# Nanobody substitutions against a KTSC domain-containing protein

The target is a KTSC domain-containing protein from the Bacteroidota/Chlorobiota group.

Target sequence: MDLKWQEIGFDSDNIERIAHDGQKLYVEFKKTGKGYYYEDVSYEIFVRIMNKEVYSKSEGKPSFGATFNMLVIKSGFIGEQYR

Starting nanobody (VHH), numbered sequentially along the chain: QVQLVESGGGLVQPGGSLRLSCAASGFTFEEARGYVMGWFRQAPGQGLEAVAAINYDGTRTYYADSVKGRFTISRDNSKNTLYLQMNSLRAEDTAVYYCAASAWGIPYSEDVVAYWGQGTLVTVSS

This is the structural model for those sequences.
């Protein structure tokens, strides 16, 4: 199944790209090159991440990483490795 | 400064039970939400193995296949303490057990562990 990847690149220190398949959020990390999916993360959350809804105090601006951390990680979702 | 301190290790016979504790300090409640708390172990001559993990509110857990049905992870956020109840212990459970705080919601990769405890030895032997 081909995912519609959104390339984050230099806009995040940690995240290379993200995608959503209708049920799962897929994230590939820069440091390790590994990919994980987070089950039951809604498509709405994916859109909110792409919109950088959460402000990062350390970066001084809206941030993909801050939004991902707030909406997915701090909400308690657990990642499963797929690559 | 985050500190994880394990306790409860020791010698136990096969078929016995043991409860490990991990006291965490240096986290705010918000910082703690950003980590999956869990246990890794390292048997003599082996690499690290992720054993069990639990998210902040306990709604999601991870267990290695080798321990499912025998081990139960839990946490008490009011005491900032993580527990591992180990039942039906076997000789192959002999290892140093490490408490860990893992980033990114990923319970089974040492690459994403932000904080480690010192380890506590569990020996399962007659």
């Amino acid at each position: 199944m081909d995912l519609k990847w959104q390339e984050i690149g230099f806009d995040s220190d940690n995240i290379e790209r993200i995608a959503h398949d209708g049920q799962k959020l897929y994230v590939e990390f820069k440091k390790t090159g590994k990919g994980y999916y987070y089950e039951d993360v809604s498509y709405e959350i994916f859109v909110r991440i792409m919109n950088k809804e959460v402000y990062s105090k350390s970066e001084g601006k809206p941030s993909f990483g801050a939004t991902f951390n707030m909406l997915v990680i701090k909400s308690g979702f657990i990642g499963e490795q797929y690559r | 400064q985050v500190q994880l301190v394990e306790s409860g290790g020791g010698l136990v016979q096969p078929g016995g039970s043991l409860r490990l504790s991990c006291a965490a300090s240096g986290f705010t409640f918000e910082e703690a939400r950003g980590y999956v708390m869990g246990w890794f172990r390292q048997a003599p001559g082996q690499g690290l193995e992720a054993v069990a993990a639990i998210n902040y509110d306990g709604t999601r857990t991870y267990y290695a296949d080798s321990v499912k049905g025998r081990f139960t992870i839990s946490r008490d956020n009011s005491k900032n303490t993580l527990y591992l109840q180990m039942n039906s212990l076997r000789a192959e459970d002999t290892a140093v057990y490490y408490c860990a705080a893992s980033a990114w919601g990923i319970p089974y990769s040492e690459d994403v562990v932000a904080y480690w405890g010192q380890g506590t030895l569990v020996t399962v032997s007659s």

All structures and binding effects described here come from computation rather than experiment.

## CDR3 along the target's strands

Step 1 changes isoleucine 106 to leucine in CDR3 and is predicted to impair binding severely. Ile106 rests against target Tyr36, whereas the leucine variant cannot be placed reliably on the target. Both side chains are hydrophobic and equal in size, so branching probably matters here.

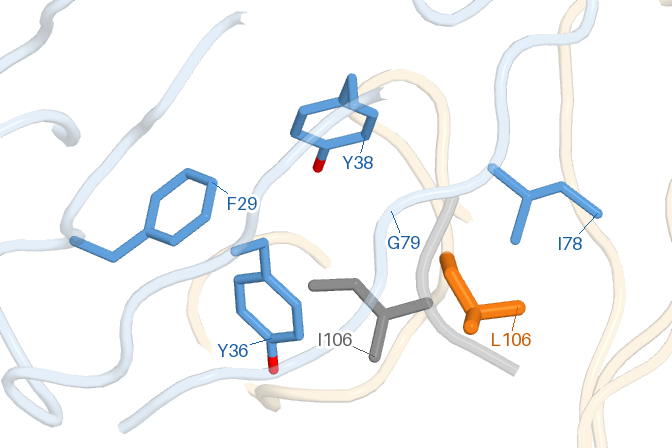
Isoleucine 106 (gray) to leucine (orange), with target residues including Phe29, Tyr36 and Tyr38 in blue. Here and below, any dashes link polar atoms that lie close in one sampled model; only those that persist from model to model count as bonds in the text.

Step 2, tyrosine 108 to asparagine in CDR3, is computed to be favorable. The tyrosine lies against target Tyr36, Glu80 and Gln81 and hydrogen-bonds to the backbone of Gly79 and Gln81. Asparagine keeps only the Gln81 bond, but binder Val36 and Asn55 now reach target Ile78, and binder Ile106 meets target Tyr38. The smaller residue may let the nanobody settle closer. This variant becomes the parent sequence, the base for further substitutions.

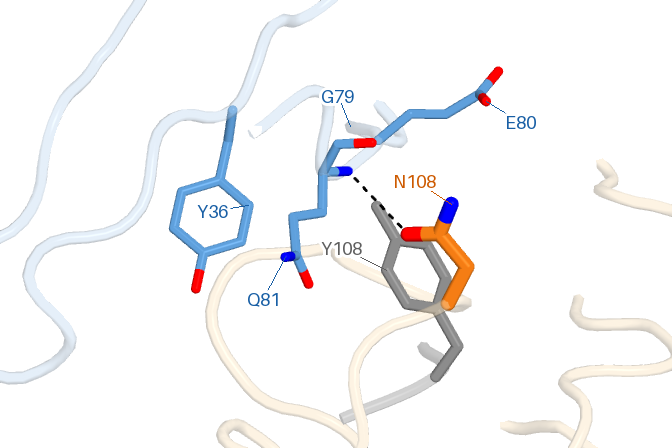
Tyrosine 108 to asparagine, beside target Tyr36, Gly79, Glu80 and Gln81.

## CDR2 near target Gly76 and Asp40

In step 3, changing tyrosine 56 to arginine sharply decreases predicted affinity. The ring leans on target Gly76, and no dependable complex emerges with arginine. A flexible cation may cover this loop poorly, especially with target Lys74 nearby. Tyr56 stays.

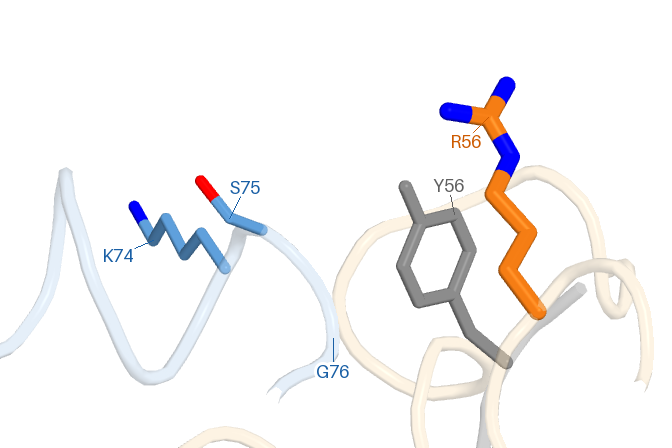
Tyrosine 56 to arginine, near target Lys74, Ser75 and Gly76.

Step 4 takes arginine 60 to isoleucine and is computed to be strongly unfavorable. Arg60 forms a salt bridge with target Asp40 and lies along target Phe77 and Ile78. Isoleucine has neither the charge nor the reach, which may explain why the variant finds no convincing placement. Arg60 is retained.

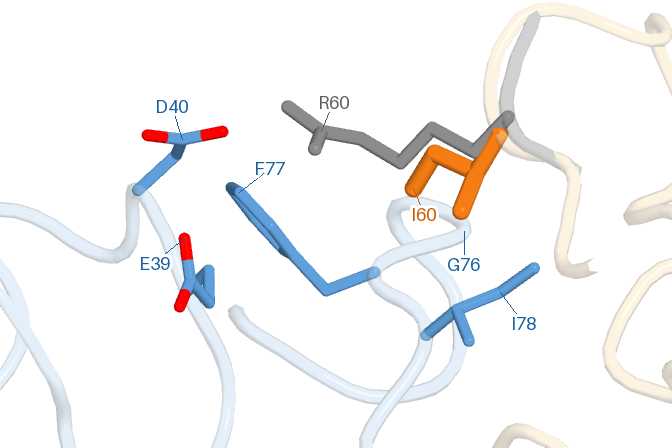
Arginine 60 to isoleucine, overlaid on the parent's pose near target Asp40, Phe77 and Ile78.

## The center of CDR3 and neighboring loops

Step 5 combines alanine 103 to proline, tryptophan 104 to glycine and proline 107 to valine, and the variant is predicted to bind more tightly. Position 103 has no lasting target contact in either form. Gly104 keeps a backbone hydrogen bond to target Tyr38 but gives up the contact with Phe29, and binder Asn55 stops resting on target Gly76 and Ile78. Val107 still touches target Ile78, adds Glu80 and forms a backbone hydrogen bond with Gly79. Valine has the amide hydrogen that proline lacks, a plausible benefit, although no substitution is isolated here. All three enter the parent sequence.

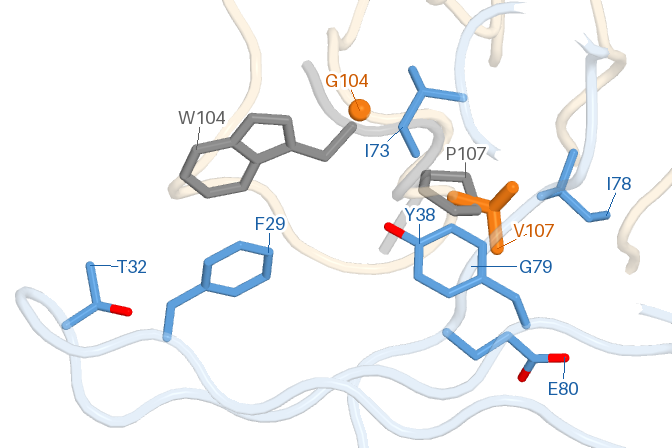
Tryptophan 104 to glycine and proline 107 to valine, with target Phe29, Tyr38, Ile78 and Gly79.

Step 6 changes tyrosine 56 to arginine, glycine 104 to phenylalanine and asparagine 108 to histidine, and predicted affinity decreases steeply. The parent's residues contact target Gly76, Tyr38, Glu80 and Gln81, while the variant's position is uncertain. Arg56 is already damaging alone, so little can be inferred about the other two. None is kept.

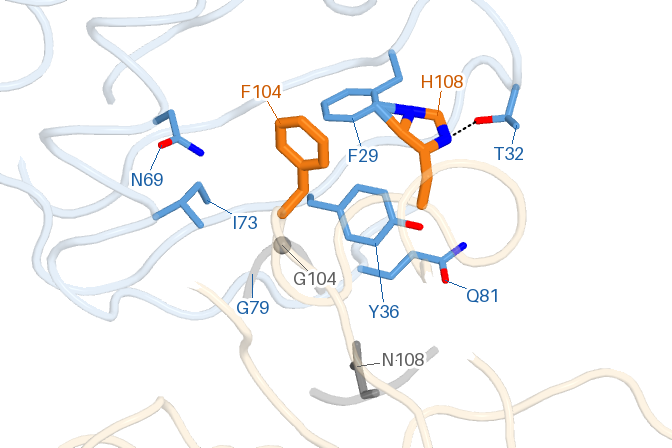
Glycine 104 to phenylalanine and asparagine 108 to histidine, with target Phe29, Tyr36 and Gln81.

Step 7 joins arginine 33 to glutamate and glycine 34 to arginine in CDR1 with asparagine 108 to serine, a set computed to be highly unfavorable. In the parent, Arg33 lies against target Lys74 and hydrogen-bonds to its backbone, Gly34 grazes target Ile73 and Lys74, and Asn108 engages target Glu80 and Gln81. Without a trustworthy model of the variant, the cause stays open, and the set is dropped.

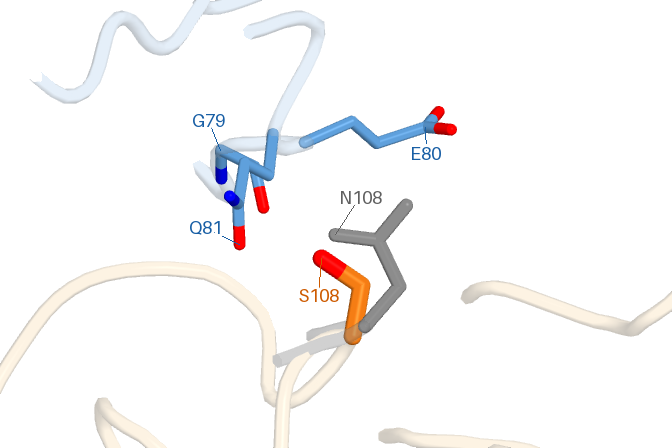
Asparagine 108 to serine, overlaid on the parent's pose beside target Gly79, Glu80 and Gln81.

With isoleucine 106 to histidine, step 8 is predicted to bind far more weakly. Histidine still meets target Tyr36 and Tyr38, trades Gly79 for Phe29 and hydrogen-bonds to Tyr38. Binder Ser109 also engages target Tyr36, but binder Gly104 loses its backbone bond to target Tyr38. Taken with step 1, this suggests that the aromatic patch suits isoleucine's particular nonpolar shape. Ile106 remains.

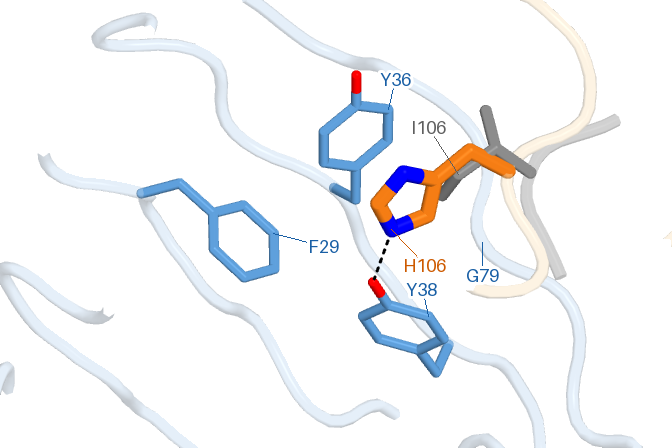
Isoleucine 106 to histidine, among target Phe29, Tyr36, Tyr38 and Gly79.

Step 9, glycine 104 to tryptophan, is predicted to improve binding. The backbone bond to target Tyr38 persists, and the indole adds contacts with target Asn14, Ile15, Phe29 and Phe68. Covering this largely hydrophobic surface appears to outweigh losing Arg33's bond to target Lys74 and Tyr56's contact with target Gly76. The gain in step 5 therefore probably comes despite the glycine. Trp104 rejoins the parent sequence.

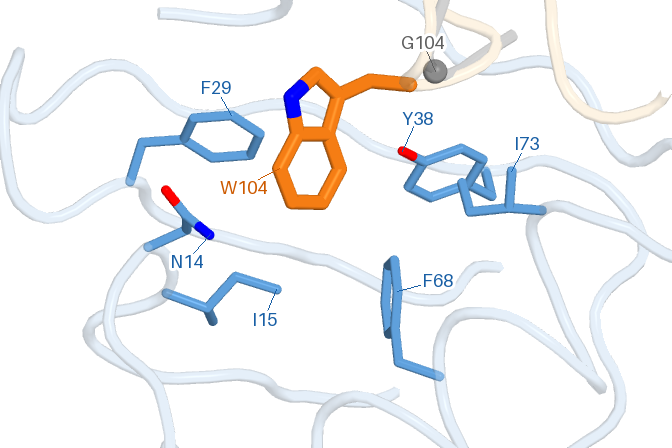
Glycine 104 to tryptophan, with target Asn14, Ile15, Phe29 and Phe68.

## The target strand from Ile78 to Gln81

Step 10 brings together arginine 60 to glycine, tyrosine 62 to phenylalanine and glycine 105 to proline, and is predicted to impair binding greatly. In the parent, Arg60 pairs with target Asp40, Tyr62 touches target Glu80, and Gly105 bonds backbone to backbone with target Gly79. No credible complex results. Glycine cannot form the salt bridge and proline could disrupt the backbone pairing, but the effects cannot be separated. The parent sequence stands.

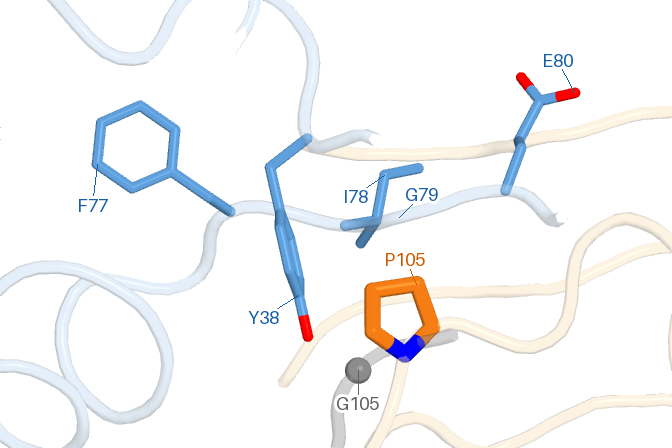
Glycine 105 to proline, overlaid on the parent's pose near target Tyr38, Ile78 and Gly79.

In step 11, asparagine 108 to serine on its own is computed to be very unfavorable. Serine keeps the bond to the backbone of target Gln81 and loses touch with Glu80, while binder Val36 and Asn55 gain contacts around target Ile78. These modest changes do not explain so large an effect. Asn108 is kept.

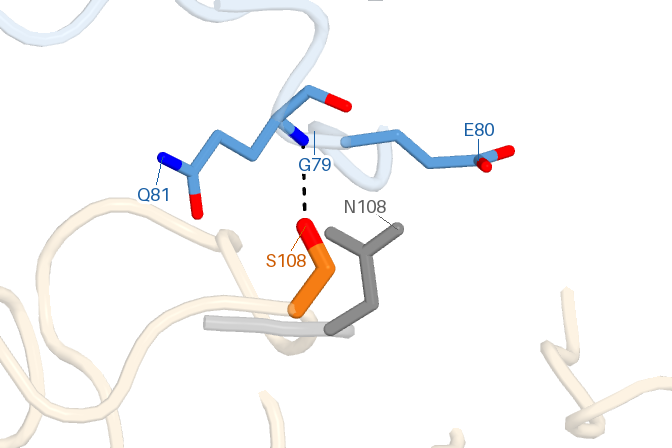
Asparagine 108 to serine, beside target Gly79, Glu80 and Gln81.

## CDR3 between target Phe29 and Gly79

Step 12 changes valine 112 to methionine, and predicted affinity increases. Valine only brushes target Phe29 and Tyr36, whereas the longer, flexible methionine settles against both rings, the likely source of the gain. Binder Asp111 picks up target Thr32, although Trp104 loses target Ile15 and Ser109 loses target Tyr36. Met112 is carried forward.

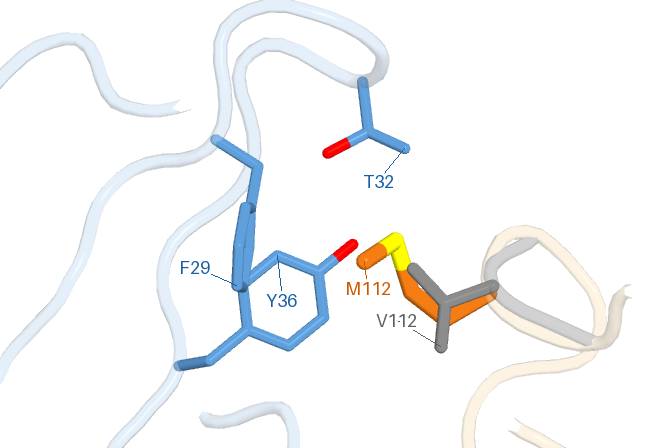
Valine 112 to methionine, with target Phe29, Thr32 and Tyr36.

Step 13, which changes arginine 33 to glutamate, tryptophan 104 to glycine and methionine 112 to serine, is predicted to bind much more weakly. Position 33 has little target contact before or after. Gly104 leaves target Asn14, Phe29 and Phe68, and Ser112 makes no stable contact. Steps 9 and 12 point to lost hydrophobic packing as the probable cause. The variant is set aside.

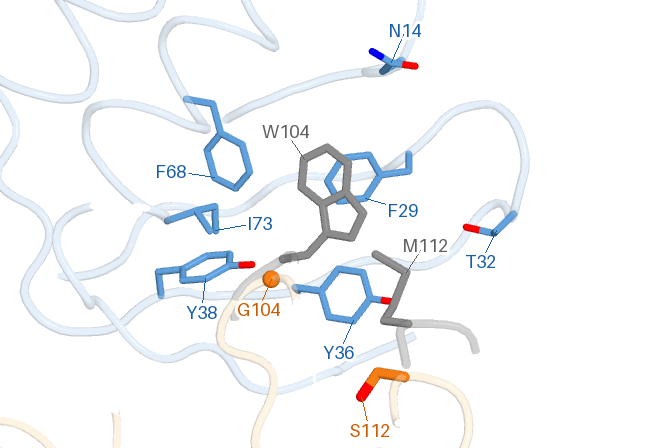
Tryptophan 104 to glycine and methionine 112 to serine, with target Asn14, Phe29, Tyr36 and Phe68.

Step 14 takes proline 103 to phenylalanine, glycine 105 to isoleucine and valine 107 to tyrosine, with a large decrease in predicted affinity. Pro103 only skims target Ile73, but Gly105 and Val107 both pair with the backbone of target Gly79. Bulkier residues may crowd this pairing, though the variant's placement is too uncertain to tell. None is adopted.

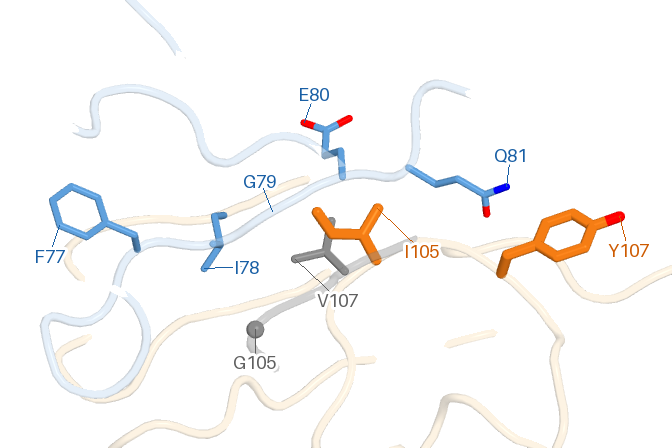
Glycine 105 to isoleucine and valine 107 to tyrosine, overlaid on the parent's pose along target Phe77 to Gln81.

Step 15 combines valine 36 to leucine in CDR1, tryptophan 104 to leucine and methionine 112 to proline, and is computed to be strongly unfavorable. Leu36 sits more firmly on target Ile78. Leu104, however, keeps target Phe29 and Tyr38 while losing Asn14 and Phe68, and Pro112 hardly reaches target Tyr36. Thinner coverage of the aromatic surface is again a plausible reason. The parent sequence is unchanged.

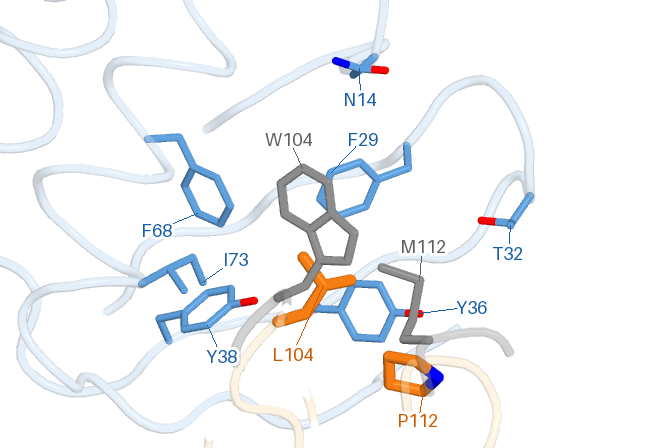
Tryptophan 104 to leucine and methionine 112 to proline, with target Asn14, Phe29, Tyr36 and Phe68.

## CDR2 at the backbone of target Gly76

Step 16, asparagine 55 to aspartate, is predicted to impair binding severely. The hydrogen bond to the backbone of target Gly76 disappears, as do Arg60's salt bridge with target Asp40 and Tyr62's contact with target Glu80. Aspartate replaces a hydrogen-bond donor with a negative charge, which may dislodge CDR2 more broadly. Asn55 stays.

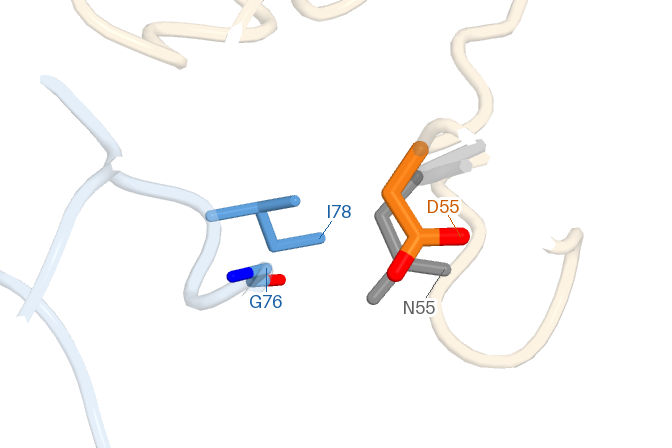
Asparagine 55 to aspartate, near target Gly76 and Ile78.

## The whole interface

The best design is that of step 12, predicted to bind far more tightly than the start. It differs from it by Pro103, Val107, Asn108 and Met112.

Final sequence: QVQLVESGGGLVQPGGSLRLSCAASGFTFEEARGYVMGWFRQAPGQGLEAVAAINYDGTRTYYADSVKGRFTISRDNSKNTLYLQMNSLRAEDTAVYYCAASPWGIVNSEDMVAYWGQGTLVTVSS

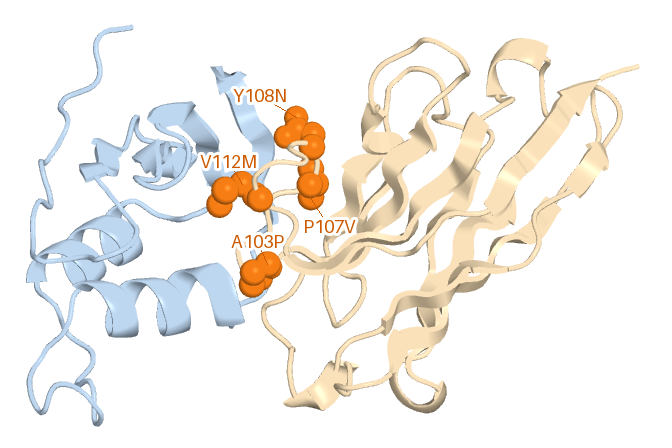
The final complex, with the target pale blue, the binder pale orange and side chains that differ from the start as orange spheres.

The predictions favor a CDR3 that pairs with the backbone of target Gly79, using glycine at binder position 105 and a residue with a free backbone amide, such as valine, at 107. They also favor hydrophobic cover for target Phe29, Tyr36, Tyr38 and Phe68: a large tryptophan at binder position 104, a beta-branched isoleucine at 106 and a long methionine at 112. At 108, asparagine is preferred to tyrosine or serine. In CDR2, the favored residues are a hydrogen-bond donor at 55, tyrosine over arginine at 56, and arginine at 60 to pair with target Asp40. Binder Asp111 forms a further modelled salt bridge, with target Lys34, whose contribution is untested.

The predictions argue against shrinking binder residues 104 and 112, crowding the backbone pairing or altering the charges of these CDR2 residues. Even conservative substitutions at 55, 106 and 108 carry a large predicted cost.